Q: What surface of the target does this binder cover?

A: The target is a STAS/SEC14 domain-containing protein from Hymenobacter. The 68-residue minibinder lays its first helix across a hydrophobic patch of helix, strand and loop residues, bordered by charged side chains. All structures and outcomes here are predicted, not measured.

Q: The target sequence is: MHVSDFLHVVYRADLDILFGRWMRLVSGAEMQAGYRYLLEQAAGRQCRHWLLDARRRINTDKEGAQWMVGTFLPDAGTHLGGHLRLAYLLGPVILRNQEADAAFPPPSFFVGKAFMAERFIEEGEAIAWLQGQNVSTV

The starting binder, our first baseline, is: MTEEEKEILFFIFFFIIYDLIESGGSEEDKKNLESFSKEELEFIIEELKKRGAERLAKIGEEYLKKIQ

A model of the two together, with the target as the first chain:
């Protein structure tokens, strides 16, 4: 399994942002491998600011999502010192489905967690949020 | 479920519903949605109502009737 086949990772040292671009639908095993690779790259640079481009989708089955949200993200956040920020870059259809967007966790969910996440449709806003600026979210 | 477990369940639901919407209702994404148990879907539907997502909650209620 070669992670580069389905996940393109670039660290931008000038921004201190790790970019992860999901290139296609993936299996549960590929998803786990991709996220673990992201953590390896982030840990080597002590990068706590990830931009994850999911506009081409990931195949997030329930087990994969449960592992990601319940196990991986908390563990990755703790490994990186407790302040991991993930900006999820999503396709614009979510803007036109406010009811589905309402399922995204409120800020109170992340209080006391080792990580926080937000969703965006514009890359510039995701970058600004990762750099600590107040920005509009989806 | 604990409050943390409930919040994690709803976060999981977000990613699955996002994929379903982006695909325009693909069979694979429908299968992912169907992997939630009846109990989990009932909780999700009630939380959707609390968040004002009444149309989506109604769709969920109609689905539950079909799977009896």
């Amino acid at each position: 399994m070669h992670v580069s086949d389905f996940l393109h990772v670039v660290y931008r040292a000038d921004l201190d942002i790790l970019f992860g671009r999901w290139m296609r639908l993936v299996s549960g095993a590929e998803m786990q491998a991709g996220y673990r690779y992201l953590l390896e790259q982030a840990a080597g640079r002590q990068c706590r600011h990830w931009l994850l481009d999911a506009r081409r989708r990931i195949n997030t089955d329930k087990e994969g999502a449960q592992w990601m949200v319940g196990t991986f993200l908390p563990d990755a956040g703790t490994h990186l010192g407790g302040h991991l920020r993930l900006a999820y870059l999503l396709g614009p259809v979510i803007l036109r489905n406010q009811e589905a967007d309402a399922a995204f966790p409120p800020p109170s969910f992340f209080v006391g967690k080792a990580f926080m996440a937000e969703r965006f449709i514009e890359e510039g806003e995701a970058i600004a949020w990762l750099q600590g600026q107040n920005v509009s979210t989806v | 479920m604990t409050e943390e477990e409930k919040e994690i369940l709803f976060f999981i639901f977000f990613f699955i519903i996002y994929d379903l919407i982006e695909s325009g209702g693909s069979e694979e994404d429908k299968k992912n949605l169907e992997s939630f148990s009846k109990e989990e879907l009932e909780f999700i539907i009630e939380e959707l109502k609390k968040r004002g997502a009444e149309r989506l909650a109604k769709i969920g209620e109609e689905y539950l009737k079909k799977i009896q």

Trial 1 makes binder swaps D29S and F36S. D29 forms a salt bridge with target R57, and loop residue F36 rests on target K62. Does association weaken or strengthen?

A: It is predicted to weaken greatly. No reliable pose emerges, so contacts cannot show which swap matters.

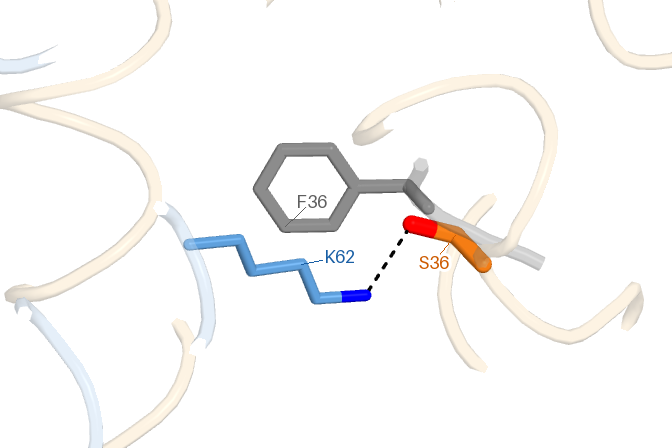
F36S beside target K62, with the old side chain gray, the new one orange and target residues blue. These views use one predicted model apiece and draw its polar contacts as dashes; the text counts only contacts that most of the models share.

Q: Trial 2 makes F10L, F11L, Y18I and D19S in helix 1. On the target, F10 touches A103; F11 nestles among V69, F104, P105, F109 and F110; Y18 hydrogen-bonds to the A54 and G91 backbones; and D19 engages R57 and T60. Is affinity gained or lost?

A: Much predicted affinity is lost. L11 misses target F109 and F110, while I18 and S19 give up those polar bonds. The smaller side chains probably sacrifice both burial and anchoring.

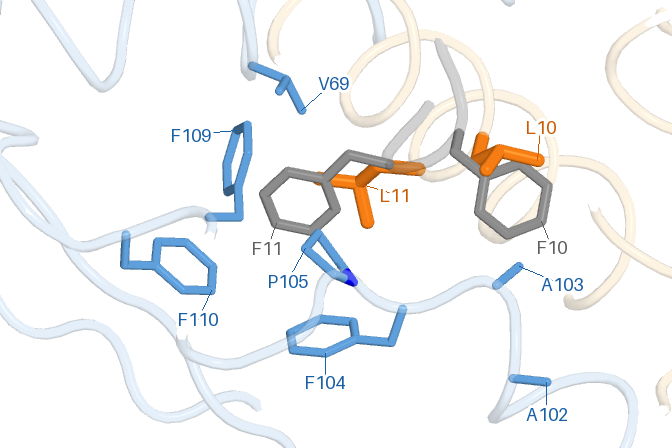
F11L and F10L with target V69, A103, F104, F109 and F110.

Q: Trial 3 makes I17V, Y18W and R51K. I17 touches target A100, Y18 lies on target L90, and R51 bonds to target A102's backbone. Stronger binder, weaker binder or no change?

A: A much weaker binder, as modelled. W18 and K51 still pack but lose their hydrogen bonds, and V17 only grazes A100. Packing alone may not replace those bonds.

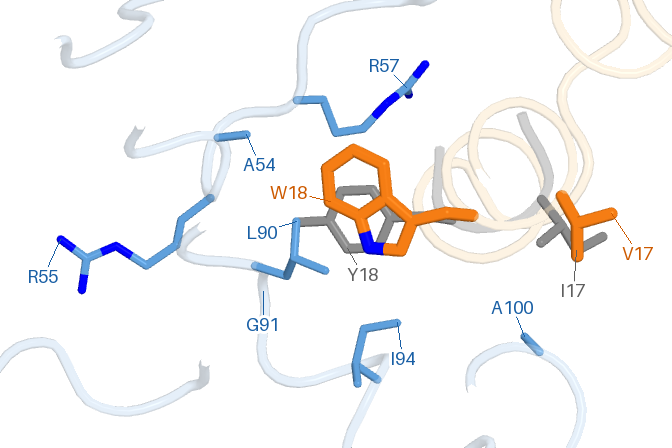
Y18W and I17V with target A54, L90, G91, I94 and A100.

Q: Trial 4 makes I21M, A53K and R55H. I21 touches target V93 and N97; the other two meet target E99. How would the interaction change?

A: It is expected to weaken. M21 adds target A100 and K53 adds target A102, but binder R51 loses its hydrogen bond. A lysine so near that arginine might disturb the loop.

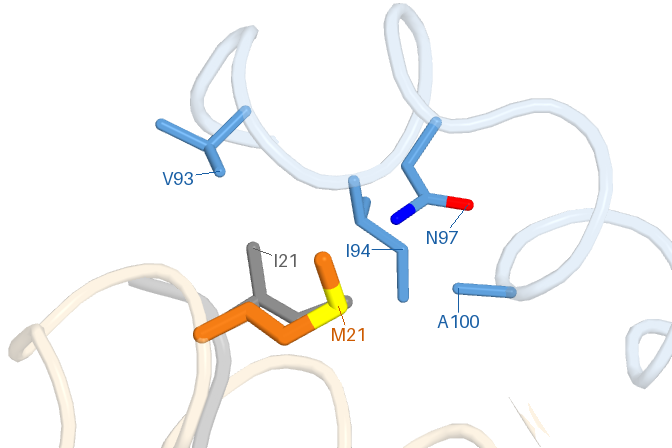
I21M with target V93, N97 and A100.

Q: Trial 5 pairs F10S, over target A103, with D19N, at the salt bridge to target R57. Would binding be weaker or stronger?

A: Weaker, the prediction suggests. S10 hardly reaches A103, and N19 stays beside R57 but loses the bridge and the bonds to target T60. Lost charge and lost packing could both contribute.

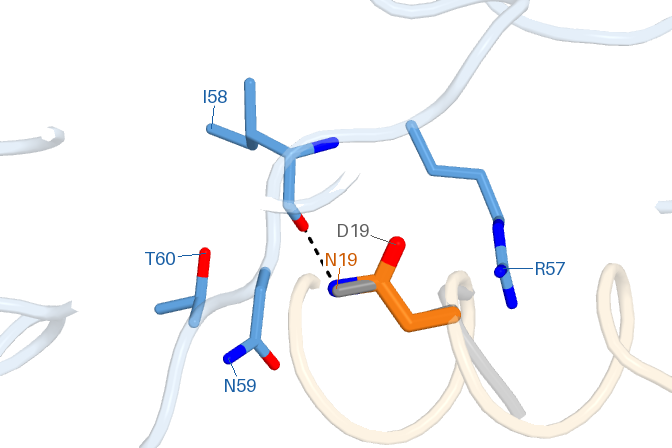
D19N with target R57, I58, N59 and T60.

Q: Trial 6 makes I8R, F14W, E40R and R55A. On the target, I8 touches V69, G70 and F109; F14 touches L90, A103 and F104; E40 pairs with K62; and R55's backbone bonds to E99. Is the binder better?

A: Probably not; it is predicted to be worse. W14 reaches target Y88 and R119, but R8 keeps only F109 and R40 leaves K62. Positive charges likely suit neither a greasy patch nor a lysine partner.

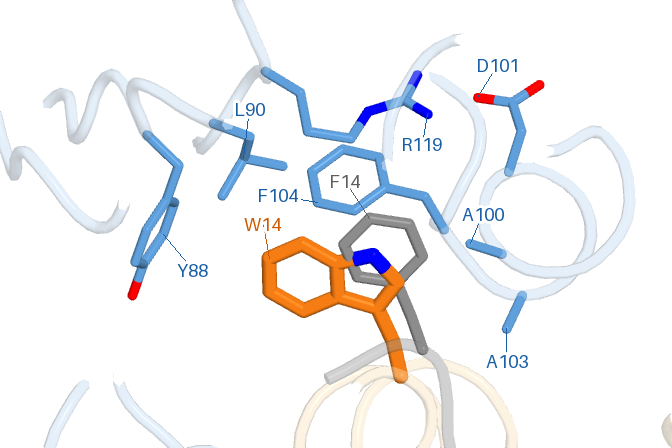
F14W with target Y88, L90, A103, F104 and R119.

Q: Trial 7 makes I16L, I17V and E54Q. I16 lies on target D61 and K62, I17 on target A100, and E54 skims target E99. Does association weaken or strengthen?

A: Modelled association weakens. L16 keeps both partners, V17 loses A100, and Q54's backbone bonds to E99. These mixed changes offer no clear cause.

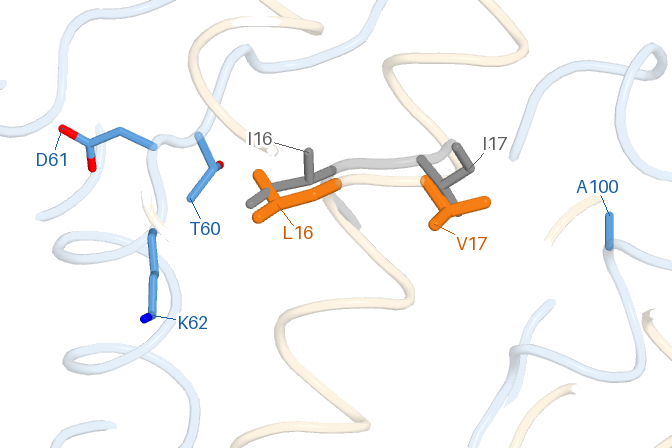
I16L and I17V with target D61, K62 and A100.

Q: Trial 8 makes I12V and E22A in helix 1. I12 touches target K62, A65 and Q66; E22 touches target R57 and V93. Is affinity gained or lost?

A: Predicted affinity rises, and this becomes the baseline. V12 keeps its partners, A22 keeps only R57, and binder Y18 loses its bond to target A54. The contacts do not explain the gain.

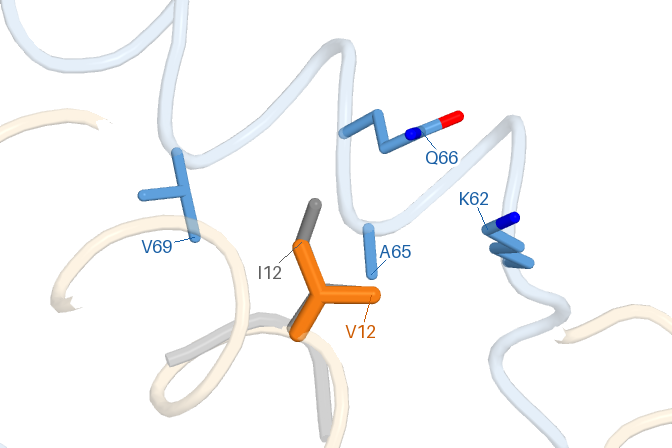
I12V with target K62, A65 and Q66.

Q: Trial 9 makes E7Q, F14W, I16L and L20Y. On the target, E7 touches F109, F14 touches L90, D101, A103 and F104, and I16 touches D61; L20 has no lasting partner. Stronger, weaker or unchanged?

A: Stronger, by prediction, so all four swaps carry forward. W14 adds target R119 and L16 adds target T60 and K62, while Q7 and Y20 gain nothing. Fuller packing may be the reason, though no swap is isolated.

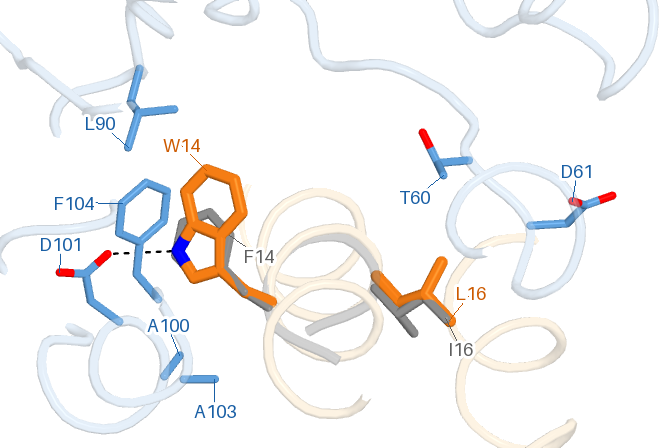
F14W and I16L with target T60, D61, L90, A103 and F104.

Q: Trial 10 makes F10D, over target A103, and A22L, against target R57. How would the interaction change?

A: It is expected to weaken. L22 keeps R57, but D10 only brushes target A103 and P105. A carboxylate is probably a poor cover for that nonpolar spot.

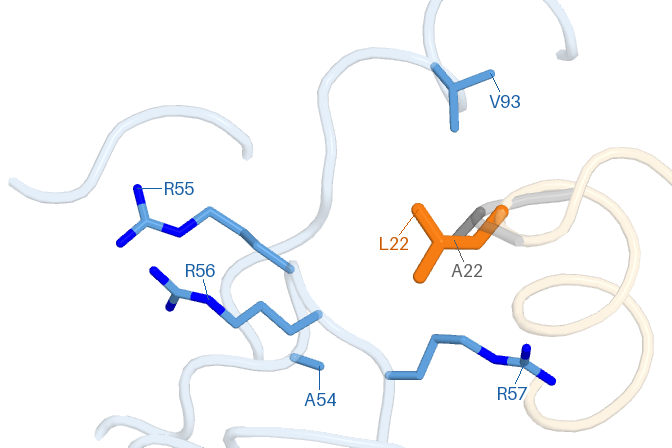
A22L with target R57 and V93.

Q: Trial 11 makes E40W, A53N and E54G. E40 pairs with target K62; A53 touches target E99, which E54 skims. Weaker or stronger binding?

A: Far weaker, the prediction suggests, with no dependable pose. Removing a salt bridge and putting flexible glycine into helix 4 are plausible causes.

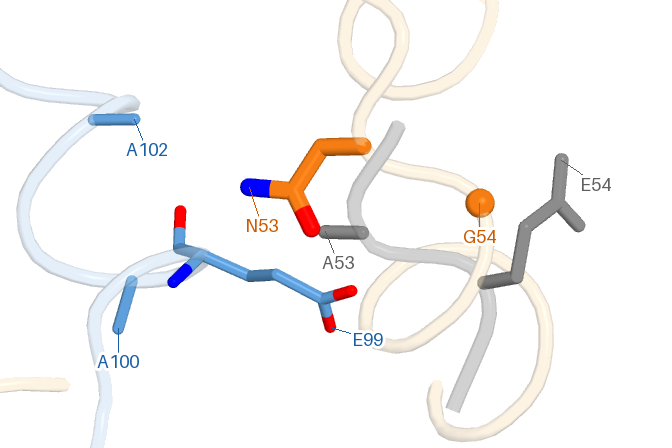
A53N and E54G with target E99, A100 and A102.

Q: Trial 12 makes I8Y and L16N. I8 now just grazes target V69 and F109, while L16 covers target T60, D61 and K62. Is the binder better?

A: Probably not; it models as much worse. Y8 settles on target V69, G70 and F109, but N16 nearly loses contact. Position 16 may need a hydrophobic side chain, though tyrosine's bulk could also hurt.

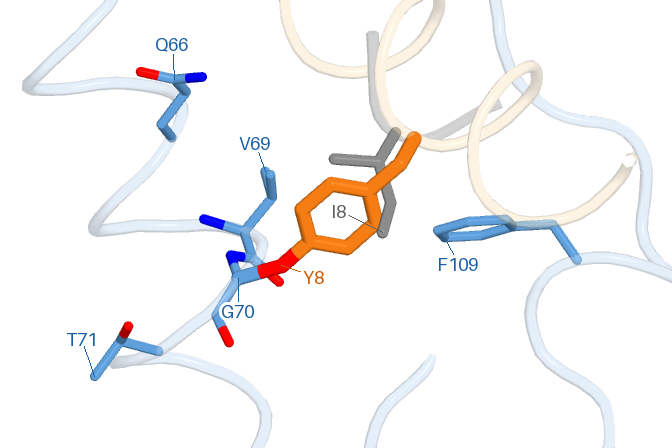
I8Y with target V69, G70 and F109.

Q: Trial 13 makes F15Y and L56G. F15 sits against target M68, V69 and Y88; L56 touches target E99 and A100. Does association weaken or strengthen?

A: Computed association weakens. Y15 gains a hydrogen bond to Y88, but binder positions 55 and 56 lose their backbone bonds to E99. Glycine may loosen the start of helix 4.

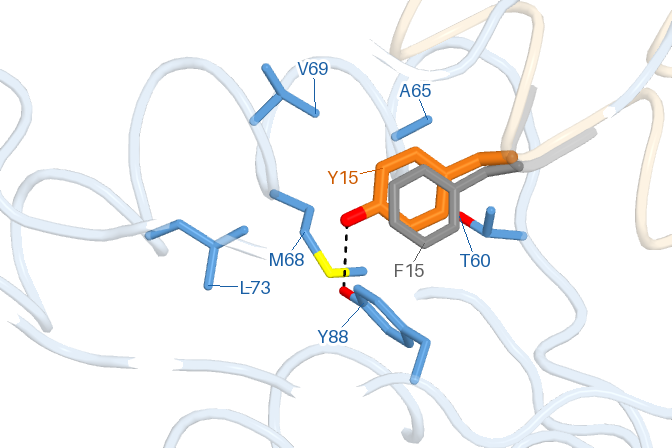
F15Y with target A65, M68, V69 and Y88.

Q: Trial 14 makes A53L, R55E and Y63V. Loop residue A53 and R55's backbone meet target E99; Y63 has no regular target partner. Is affinity gained or lost?

A: It is gained, by prediction, making this the baseline. L53 spans target E99, A102 and A103, E55 keeps the backbone bond, and V63 stays clear. Binder E54 also bonds to E99, and W14 to target A100's backbone. Better loop packing may help, but no swap earns sole credit.

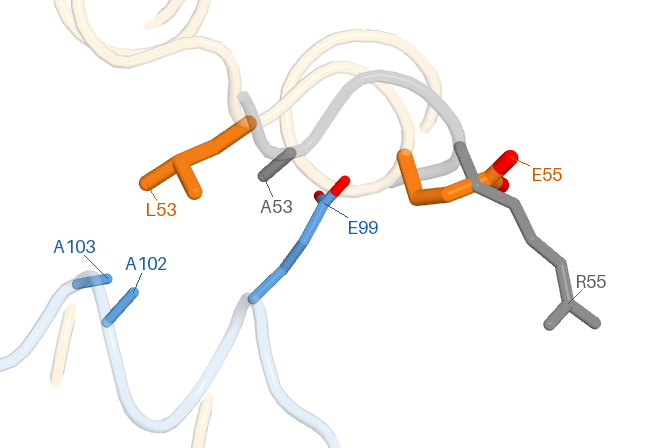
A53L and R55E with target E99, A102 and A103.

Q: Trial 15 makes W14L and D29Q. W14 contacts target L90, A100, A103 and F104; D29 pairs with target R57. Stronger, weaker or unchanged?

A: About unchanged, as modelled. L14 touches target A103, F104 and P105, and Q29 bonds to target N59. Binder Y18 picks up A100 and F104, perhaps compensating for the lost ring.

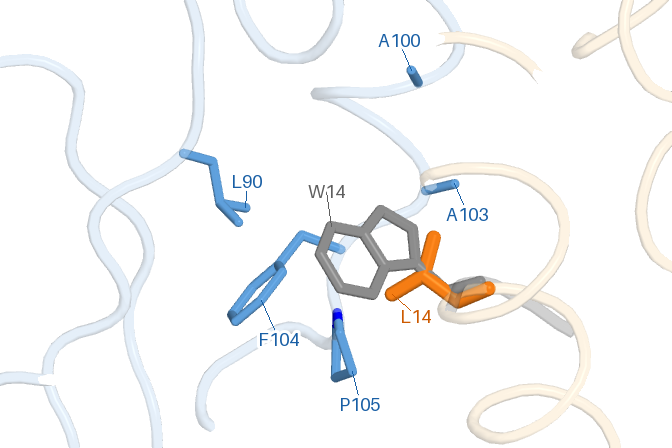
W14L with target L90, A100, A103, F104 and P105.

Q: Trial 16 makes D29A and K30R in helix 2. D29 has that salt bridge, and K30 no stable target contact. How would the interaction change?

A: Little change is predicted. Neither new residue holds the target. The bridge seems dispensable here, possibly because binder D19 still pairs with R57.

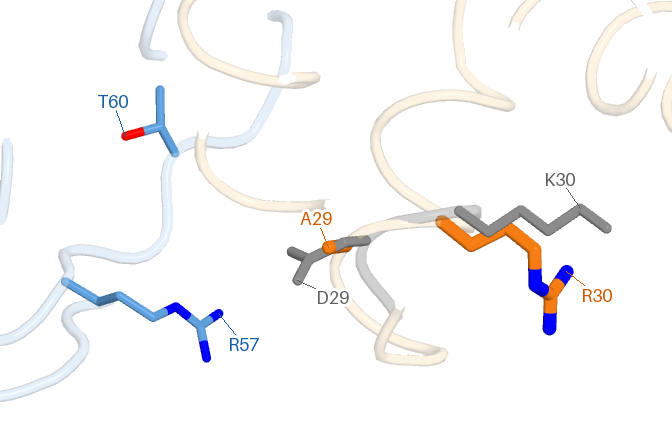
D29A and K30R with target R57 and T60.

Q: Trial 17 makes F10G, F11R, W14Y and L16P. The three rings cover the hydrophobic patch around target A103 and F104, and L16 touches target D61 and K62. Weaker or stronger binding?

A: Far weaker, by prediction, and no trustworthy pose remains. Glycine and proline probably disrupt helix 1, while arginine puts charge into a hydrophobic site.

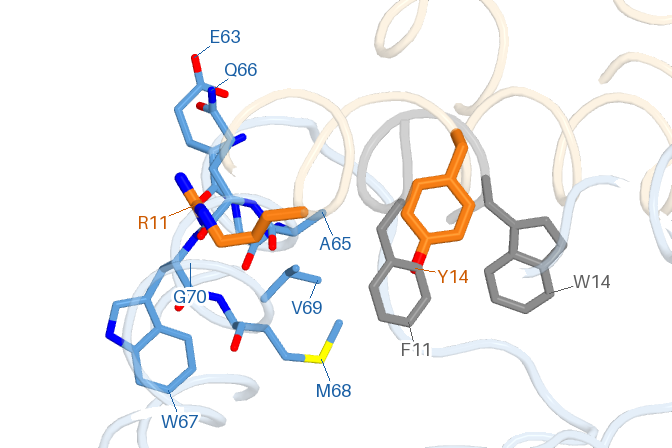
W14Y and F11R laid onto the earlier design's pose, with target residues E63 through G70.

Q: Trial 18 makes I21V, F36L and L53E. On the target, I21 touches N97, F36 touches K62, and L53 covers E99, A102 and A103. Is the binder better?

A: Probably not; it is predicted to be worse. V21 and L36 keep their partners, but E53 retains only A102, and binder E54 and E55 lose their bonds to E99. Repulsion between E53 and E99 is a plausible reason.

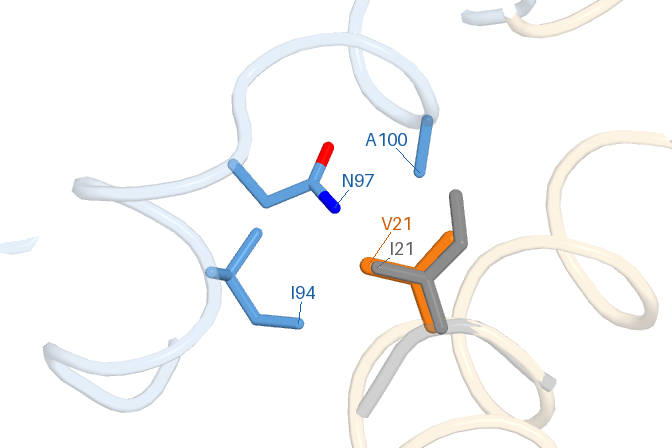
I21V with target I94, N97 and A100.

Q: Which design is best overall?

A: That of trial 14, predicted to bind far better than the start. It carries E7Q, I12V, F14W, I16L, L20Y, E22A, A53L, R55E and Y63V.

Its sequence is: MTEEEKQILFFVFWFLIYDYIASGGSEEDKKNLESFSKEELEFIIEELKKRGLEELAKIGEEVLKKIQ

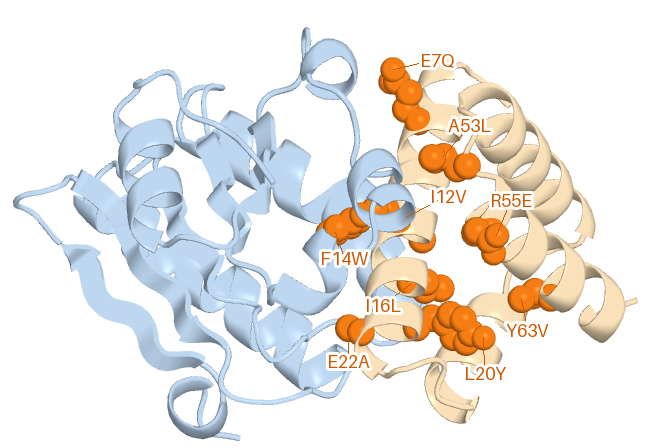
The final complex, with the target pale blue, the binder pale orange and side chains that differ from the start as orange spheres.

Q: What does this target want from a binder?

A: The predictions favor an intact first helix with a hydrophobic face: F11 among target V69, F104, F109 and F110, F15 against target M68 and Y88, F10 over target A103, and aliphatic V12 and L16 alongside. Position 14 suits tryptophan, though leucine appears tolerated. Y18 on target L90 and acidic D19 at target R57 and T60 look worth keeping, as does E40 opposite target K62; binder D29 seems optional.

They also favor hydrophobic L53, with the backbone of binder residues 54 to 56 bonding to target E99. They disfavor charges on the hydrophobic face, polar residues at position 53, and glycine or proline in the contacting helices. Since every trial combines swaps, these preferences remain inferences.